Target, large ribosomal subunit protein bL21 (PVC group): METYAIVTAGGRQFRVTTGMVLDVDRLAEKPGKKVTLGPVLAGRGKGGFEVGRPELKGAKVMAEVVGPVRGKKVISYKFKRRKGYHRKIGHRQDLTRLKITEIKLNGA

Starting minibinder, 70 residues: EEENEESLREIKQDLMEALRTARSELKAAGKNGKFIKMVDMLERMLKSADSEEQVFAIVAAAPKLYAMMQ

Modelled complex:
């Protein structure tokens, strides 16, 4: 896949390609809704790789909400040898699973 | 399967080319050597980066360099 984008979603950056599935911080949109991710920070298209200043204003990354998911546990292991909190060692982030449907890069 | 490593290498390659272009732009604009040193520092960080988090930090830094170029 030659085309990819580095996009900000939920305060984090992701490298995405069309058809890719990623989990981002909780969004309000329901499954089946289409959303536009952003801002796009960089991407490679037909015209080559571009980096935004600070974002690629002509670029769009579109995705469809697959649905809610529970994230992997944040690593809050009992780093100390404290056995009393074993049952509460995990923090789970509520995430929204997205499928990238389209990446449009500015014109190149 | 090591698709993450291949993807990381692709991003690093693209960023290396972008930094090379930025260096050429800075030289053509007559900018002083501190901008060139900043590009060199980003290249070193990129070559040693071994996670997406480290590479994305470099991507986030590049817009600041370009903004300083004015």
């Amino acid at each position: 896949m030659e085309t990819y984008a580095i996009v900000t979603a939920g305060g984090r950056q992701f490298r995405v390609t069309t058809g890719m599935v990623l989990d981002v911080d909780r969004l309000a949109e329901k499954p089946g809704k289409k959303v536009t991710l952003g801002p796009v920070l960089a991407g490679r298209g037909k015209g080559g790789f571009e980096v935004g200043r600070p974002e690629l204003k002509g670029a769009k990354v579109m995705a469809e909400v697959v649905g809610p998911v529970r994230g992997k546990k944040v690593i809050s292991y009992k780093f100390k040898r404290r056995k009393g909190y074993h049952r509460k060692i995990g923090h789970r982030q509520d995430l929204t699973r997205l499928k990238i449907t389209e990446i449009k890069l500015n014109g190149a | 399967e090591e698709e993450n490593e291949e993807s990381l290498r692709e991003i690093k390659q693209d960023l290396m080319e972008a930094l090379r272009t930025a260096r050429s732009e800075l030289k053509a604009a007559g900018k002083n050597g501190k901008f060139i040193k900043m590009v060199d520092m980003l290249e070193r960080m990129l070559k040693s980066a071994d996670s997406e988090e480290q590479v994305f930090a470099i991507v986030a830094a590049a817009p600041k360099l370009y903004a300083m170029m004015q």

Helices 1 and 3 of the binder lay against the target's strands and an adjoining loop. There, target Tyr4, Ile6, Phe49, Val51 and Pro54 offered a largely hydrophobic surface, accompanied by Arg15, Arg44 and Arg53. All structures and binding outcomes were computed, not measured. Each design was made from, and compared with, the best binder so far, called the parent sequence.

## Design 1

Histidine went in place of Ile11, which touched target Tyr4 and Arg15, and leucine in place of both Pro63 and Tyr66, which covered target Val51 to Pro54. Given these swaps, binding was expected to diminish. No reliable pose emerged to show why.

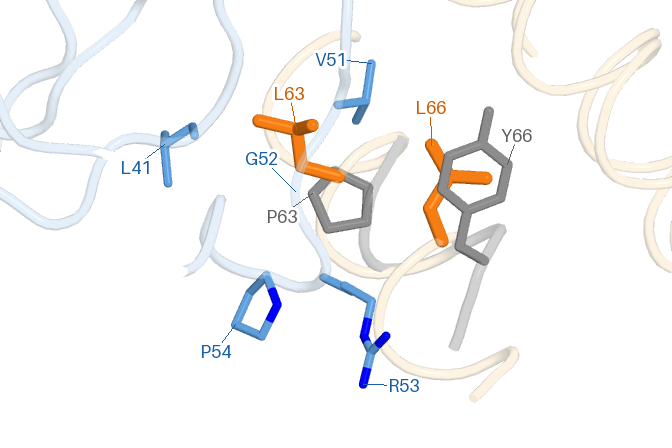
Leucine in place of Pro63 and Tyr66 near target Val51 to Pro54, with old side chains gray, new ones orange and target residues blue. Only one of the repeated predictions is pictured each time, with dashes for its possible hydrogen bonds; the text goes by what most predictions agree on, which may be fewer bonds.

## Design 2

Glutamate went in place of Asp14, which hydrogen-bonded to target Tyr4 and paired with Arg44. Tyrosine went in place of Phe56 and arginine in place of Tyr66, whose contacts included target Ile6 and Val51, respectively. The binder ended up weaker in prediction, its placement uncertain. Added polarity may have suited the hydrophobic surface poorly.

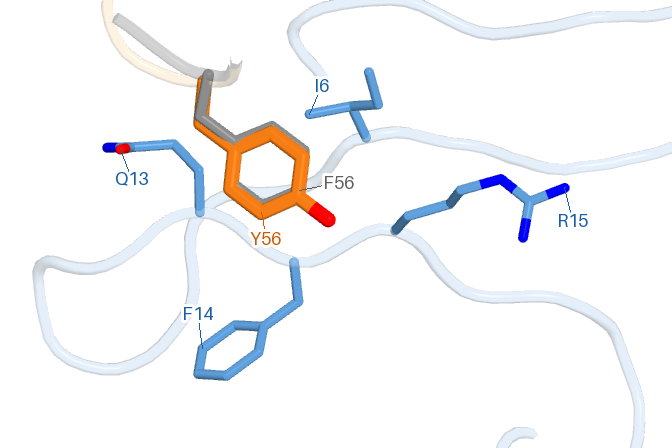
Tyrosine in place of Phe56, with target Ile6, Gln13, Phe14 and Arg15.

## Design 3

This design had glutamine in place of Ile11, serine in place of Phe56 and threonine in place of Tyr66, altering side chains that met target Tyr4, Ile6 and Val51, respectively. Its predicted binding was judged far worse. No dependable pose was found, but lost hydrophobic packing was a plausible cause.

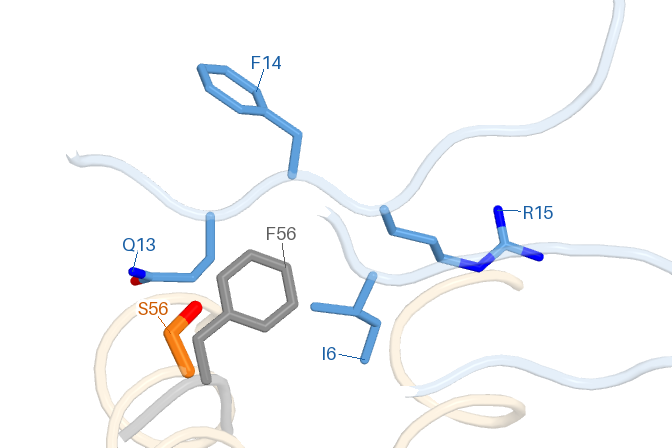
Serine in place of Phe56, overlaid on the parent's pose beside target Ile6 and Gln13 to Arg15.

## Design 4

Serine went in place of Asp14, phenylalanine in place of Leu15 and lysine in place of Glu25. The acids had formed salt bridges with target Arg44 and Arg53, while the leucine touched target Phe49. The modelled binder underperformed the parent sequence and could not be placed reliably. Removing acids that faced arginines may have contributed.

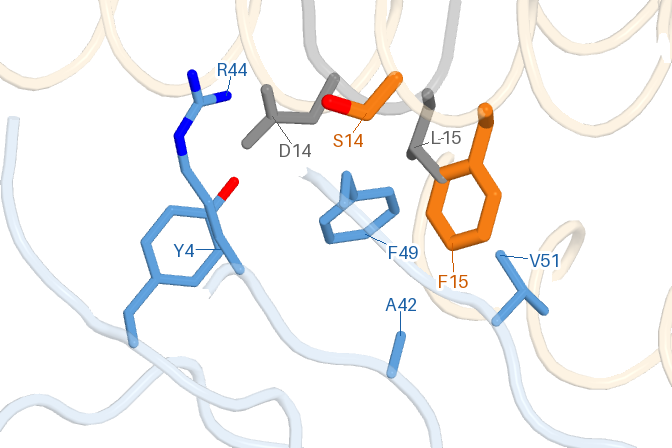
Serine in place of Asp14 and phenylalanine in place of Leu15, with target Tyr4, Arg44 and Phe49.

## Design 5

Asparagine went in place of Asp14 and leucine in place of Ala18, both neighbors of target Phe49, with tryptophan in place of Phe56, which lay against target Ile6. Computed affinity declined sharply. The pose was unresolved, leaving crowding and lost charge beside target Arg44 as conjectures.

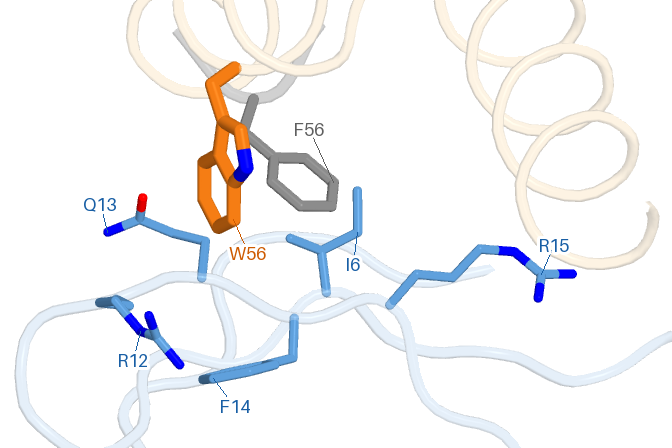
Tryptophan in place of Phe56, overlaid on the parent's pose beside target Ile6 and Arg12 to Arg15.

## Design 6

Asparagine went in place of Ser7 and aspartate in place of Glu10, both polar partners of target Arg15, with lysine in place of Glu25, the partner of target Arg53. The prediction left interface strength about unchanged. Asn7 still touched target Arg15, Asp10 met target Met1, and Lys25 had no lasting contact. Both original salt bridges therefore appeared dispensable.

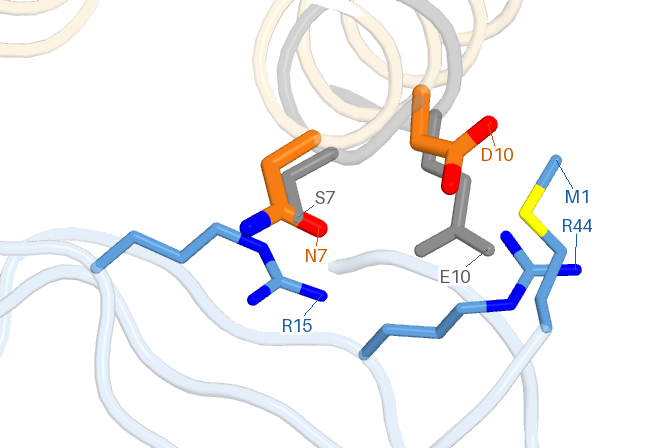
Aspartate in place of Glu10 and asparagine in place of Ser7, with target Met1, Arg15 and Arg44.

## Design 7

Aspartate went in place of Glu25 and tryptophan in place of Tyr66, both contacts of target Arg53, with leucine in place of Ala62, which grazed target Val51. Binding was expected to be essentially unaltered. Asp25 and Trp66 made no steady contact, while Leu62 packed against target Val51 and binder Ile11 reached target Ile6. Gains may have offset losses.

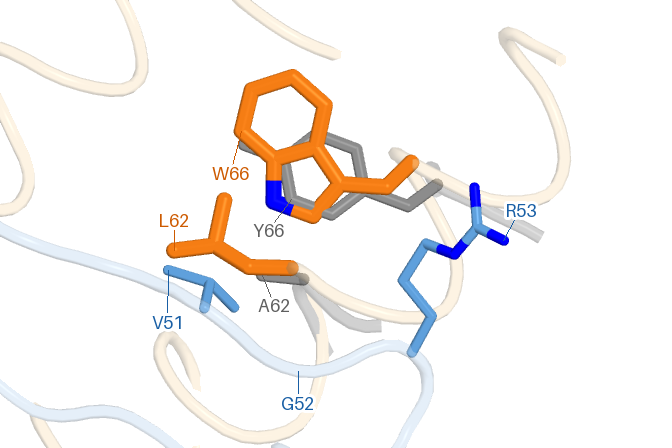
Tryptophan in place of Tyr66 and leucine in place of Ala62, with target Val51 to Arg53.

## Design 8

The sole swap was phenylalanine in place of Tyr66, whose ring rested on target Val51 and Arg53. The result was a stronger predicted binder, which became the parent sequence. Phe66 kept both contacts, binder Ala67 gained target Arg53 and Pro54, and binder Ile11 gained target Ile6. Removing the hydroxyl probably let the helix settle more snugly against the loop.

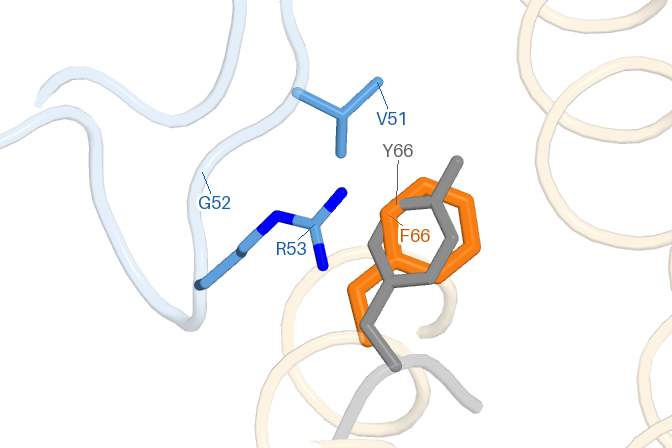
Phenylalanine in place of Tyr66, with target Val51, Gly52 and Arg53.

## Design 9

Glutamate went in place of Gln70, the terminal residue lying against target Arg53. Computed binding was judged equivalent. Glu70 only brushed the arginine, suggesting that an opposite charge at a presumably mobile chain end added little.

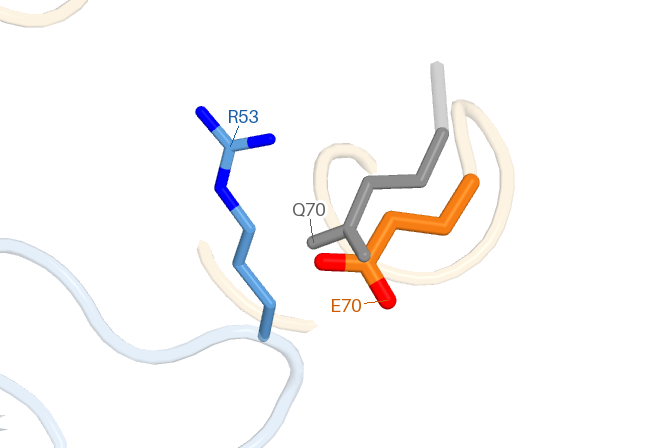
Glutamate in place of Gln70, with target Arg53.

## Design 10

Methionine went in place of Leu15, which touched target Phe49; isoleucine in place of Phe56, then on target Gln13 and Phe14; and alanine in place of Pro63, on target Val51, Gly52 and Pro54. The modelled binder outperformed the parent sequence, and all three swaps were carried forward.

Met15 added target Val51, Ile56 added target Ile6, and Ala63 kept only target Pro54. Binder Glu52 met target Arg15, while binder Val59 lost target Ile6 and Leu41. The aliphatic side chains may have fitted the strands better, and removing proline may have steadied helix 3, but no swap was tested alone.

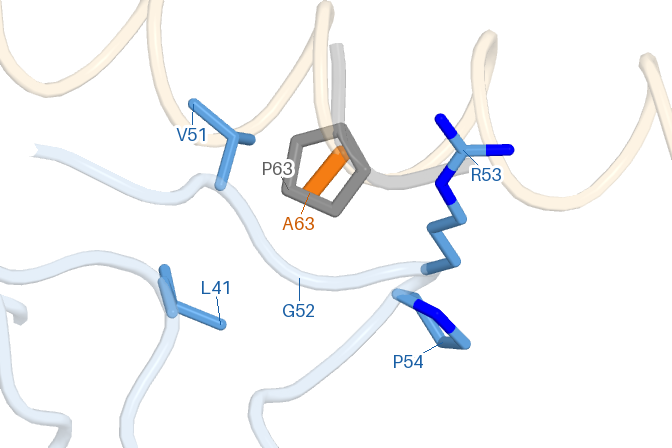
Alanine in place of Pro63, with target Leu41 and Val51 to Pro54.

## Design 11

Arginine went in place of Ile11, which touched target Tyr4 and Ile6; leucine in place of Asp14, bonded to target Tyr4 and Arg44; and tyrosine in place of Ala63, beside target Pro54. In silico, affinity fell steeply, and no trustworthy pose remained. Charge repulsion, lost polar bonds or crowding at the loop could each have contributed.

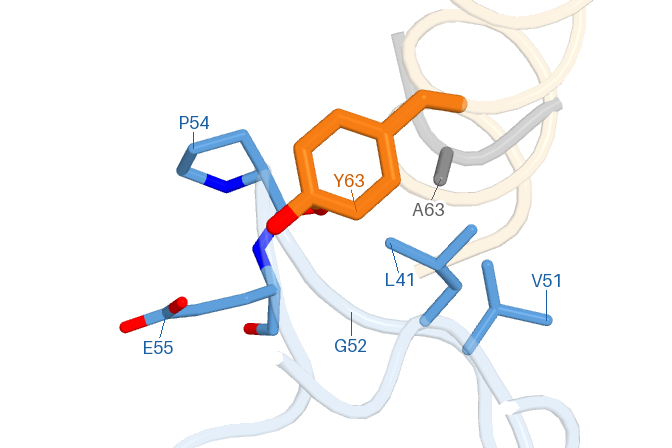
Tyrosine in place of Ala63, with target Leu41, Val51, Gly52 and Pro54.

## Design 12

Methionine went in place of Ile11, which lay on target Tyr4 and Ile6. Serine in place of Glu2 and arginine in place of Met38 altered positions lacking steady target contact. The swaps were predicted to strengthen the interface, and all entered the parent sequence.

Met11 packed against target Tyr4 and Arg15, and binder Val59 regained target Ile6. Ser2 and Arg38 stayed off the interface, making the flexible methionine the likeliest contributor, although its effect was not isolated.

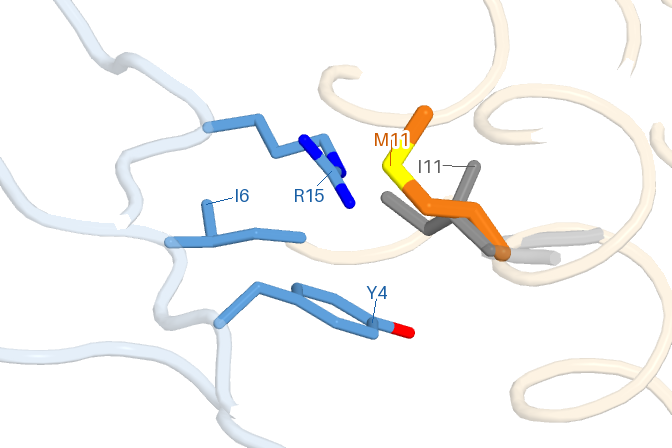
Methionine in place of Ile11, with target Tyr4, Ile6 and Arg15.

## Design 13

Alanine went in place of Ser7, which touched target Arg15; arginine in place of Glu10, by then paired with target Arg44; and arginine in place of Thr21, which had no stable partner. Expected binding stayed about the same. Ala7 and Arg10 scarcely reached the target, but Arg21 hydrogen-bonded to the backbone of target Phe49 and binder Met11 gained target Ile6, perhaps compensating.

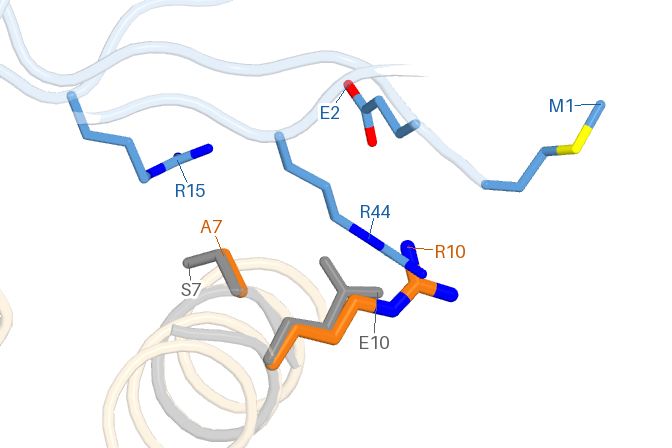
Arginine in place of Glu10 and alanine in place of Ser7, with target Glu2, Arg15 and Arg44.

## Design 14

Glutamine went in place of Glu25, paired with target Arg53; glutamate in place of Lys64, which skimmed target Pro54; and glycine in place of Ala67, which touched both. The design was predicted to bind much like the parent sequence. All three new residues made only marginal contact, suggesting that these positions contributed little.

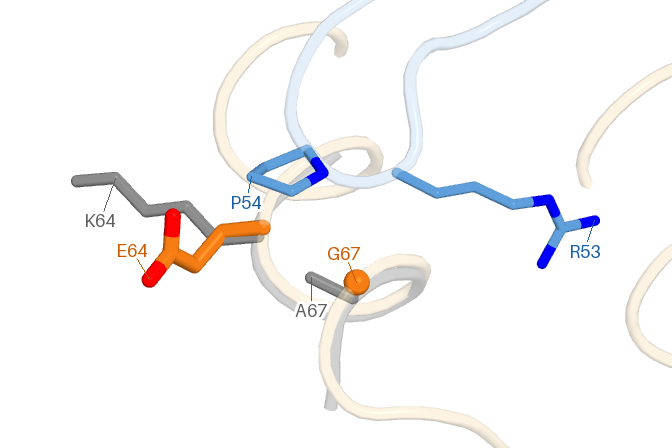
Glycine in place of Ala67 and glutamate in place of Lys64, with target Arg53 and Pro54.

## Design 15

Glutamine went in place of Met11, which rested on target Tyr4 and Arg15; glutamine in place of Glu52, which grazed that arginine; and asparagine in place of Val59, on target Ile6. Predicted binding was judged far worse. Gln11 kept only target Tyr4, Gln52 remained marginal, and Asn59 merely brushed target Ile6 and nearby hydrophobic residues. Amides at positions 11 and 59 probably paid for shedding water without gaining hydrogen bonds to the target.

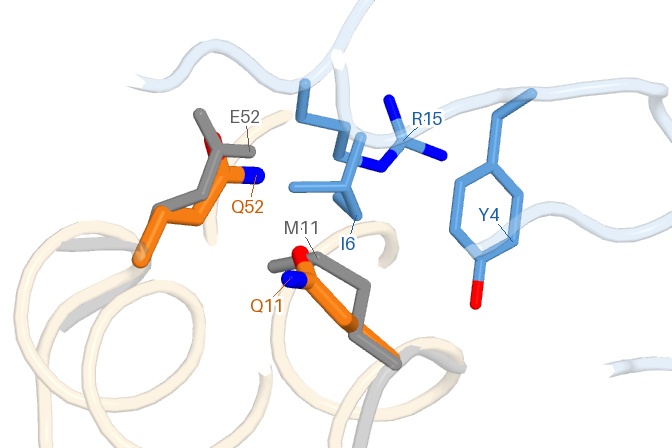
Glutamine in place of Met11 and Glu52, with target Tyr4, Ile6 and Arg15.

## Design 16

Valine went in place of Leu46, a helix 2 residue without lasting target contact. The modelled binder performed like the parent sequence. Val46 also stayed clear of the target, the likely reason it made little difference.

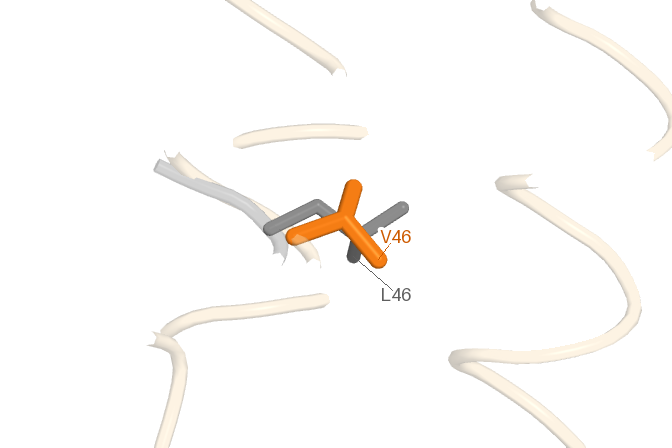
Valine in place of Leu46, with no target residue close enough to draw.

## Final sequence and site preferences

Design 12 was the best overall, with far better predicted binding than the start. It carried Ser2, Met11, Met15, Arg38, Ile56, Ala63 and Phe66.

Final sequence: ESENEESLREMKQDMMEALRTARSELKAAGKNGKFIKRVDMLERMLKSADSEEQVIAIVAAAAKLFAMMQ

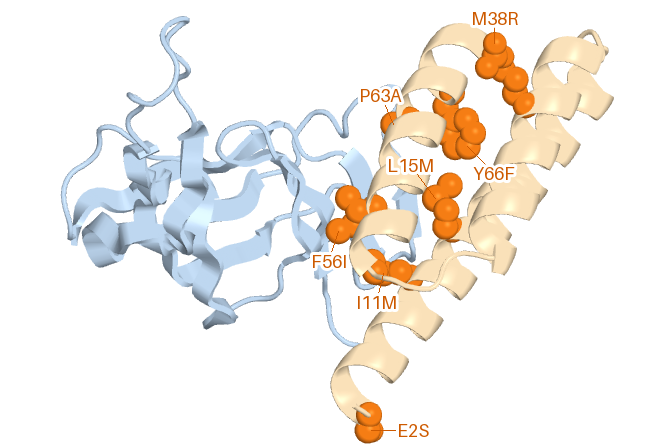
The final complex, with the target pale blue, the binder pale orange and side chains differing from the start as orange spheres.

The predictions favored a hydrophobic face across helices 1 and 3. Binder Met11 lay on target Tyr4 and Arg15, Met15 on target Phe49 and Val51, and Ile56 and Val59 on target Ile6. Small alanines at binder positions 18 and 63 met target Phe49 and Pro54. Phe66, against target Val51 and Arg53, was the only individually isolated gain. Among polar binder residues, Asp14 seemed most worth keeping, as it engaged both target Tyr4 and Arg44, whereas the salt bridges from positions 10 and 25 appeared expendable.

The predictions disfavored designs that replaced Asp14, put polar or charged residues at 11 or 59, placed serine or a larger aromatic at 56, added bulk at 18 or 63, or removed the ring at 66. Each of these cautions rested on combined swaps.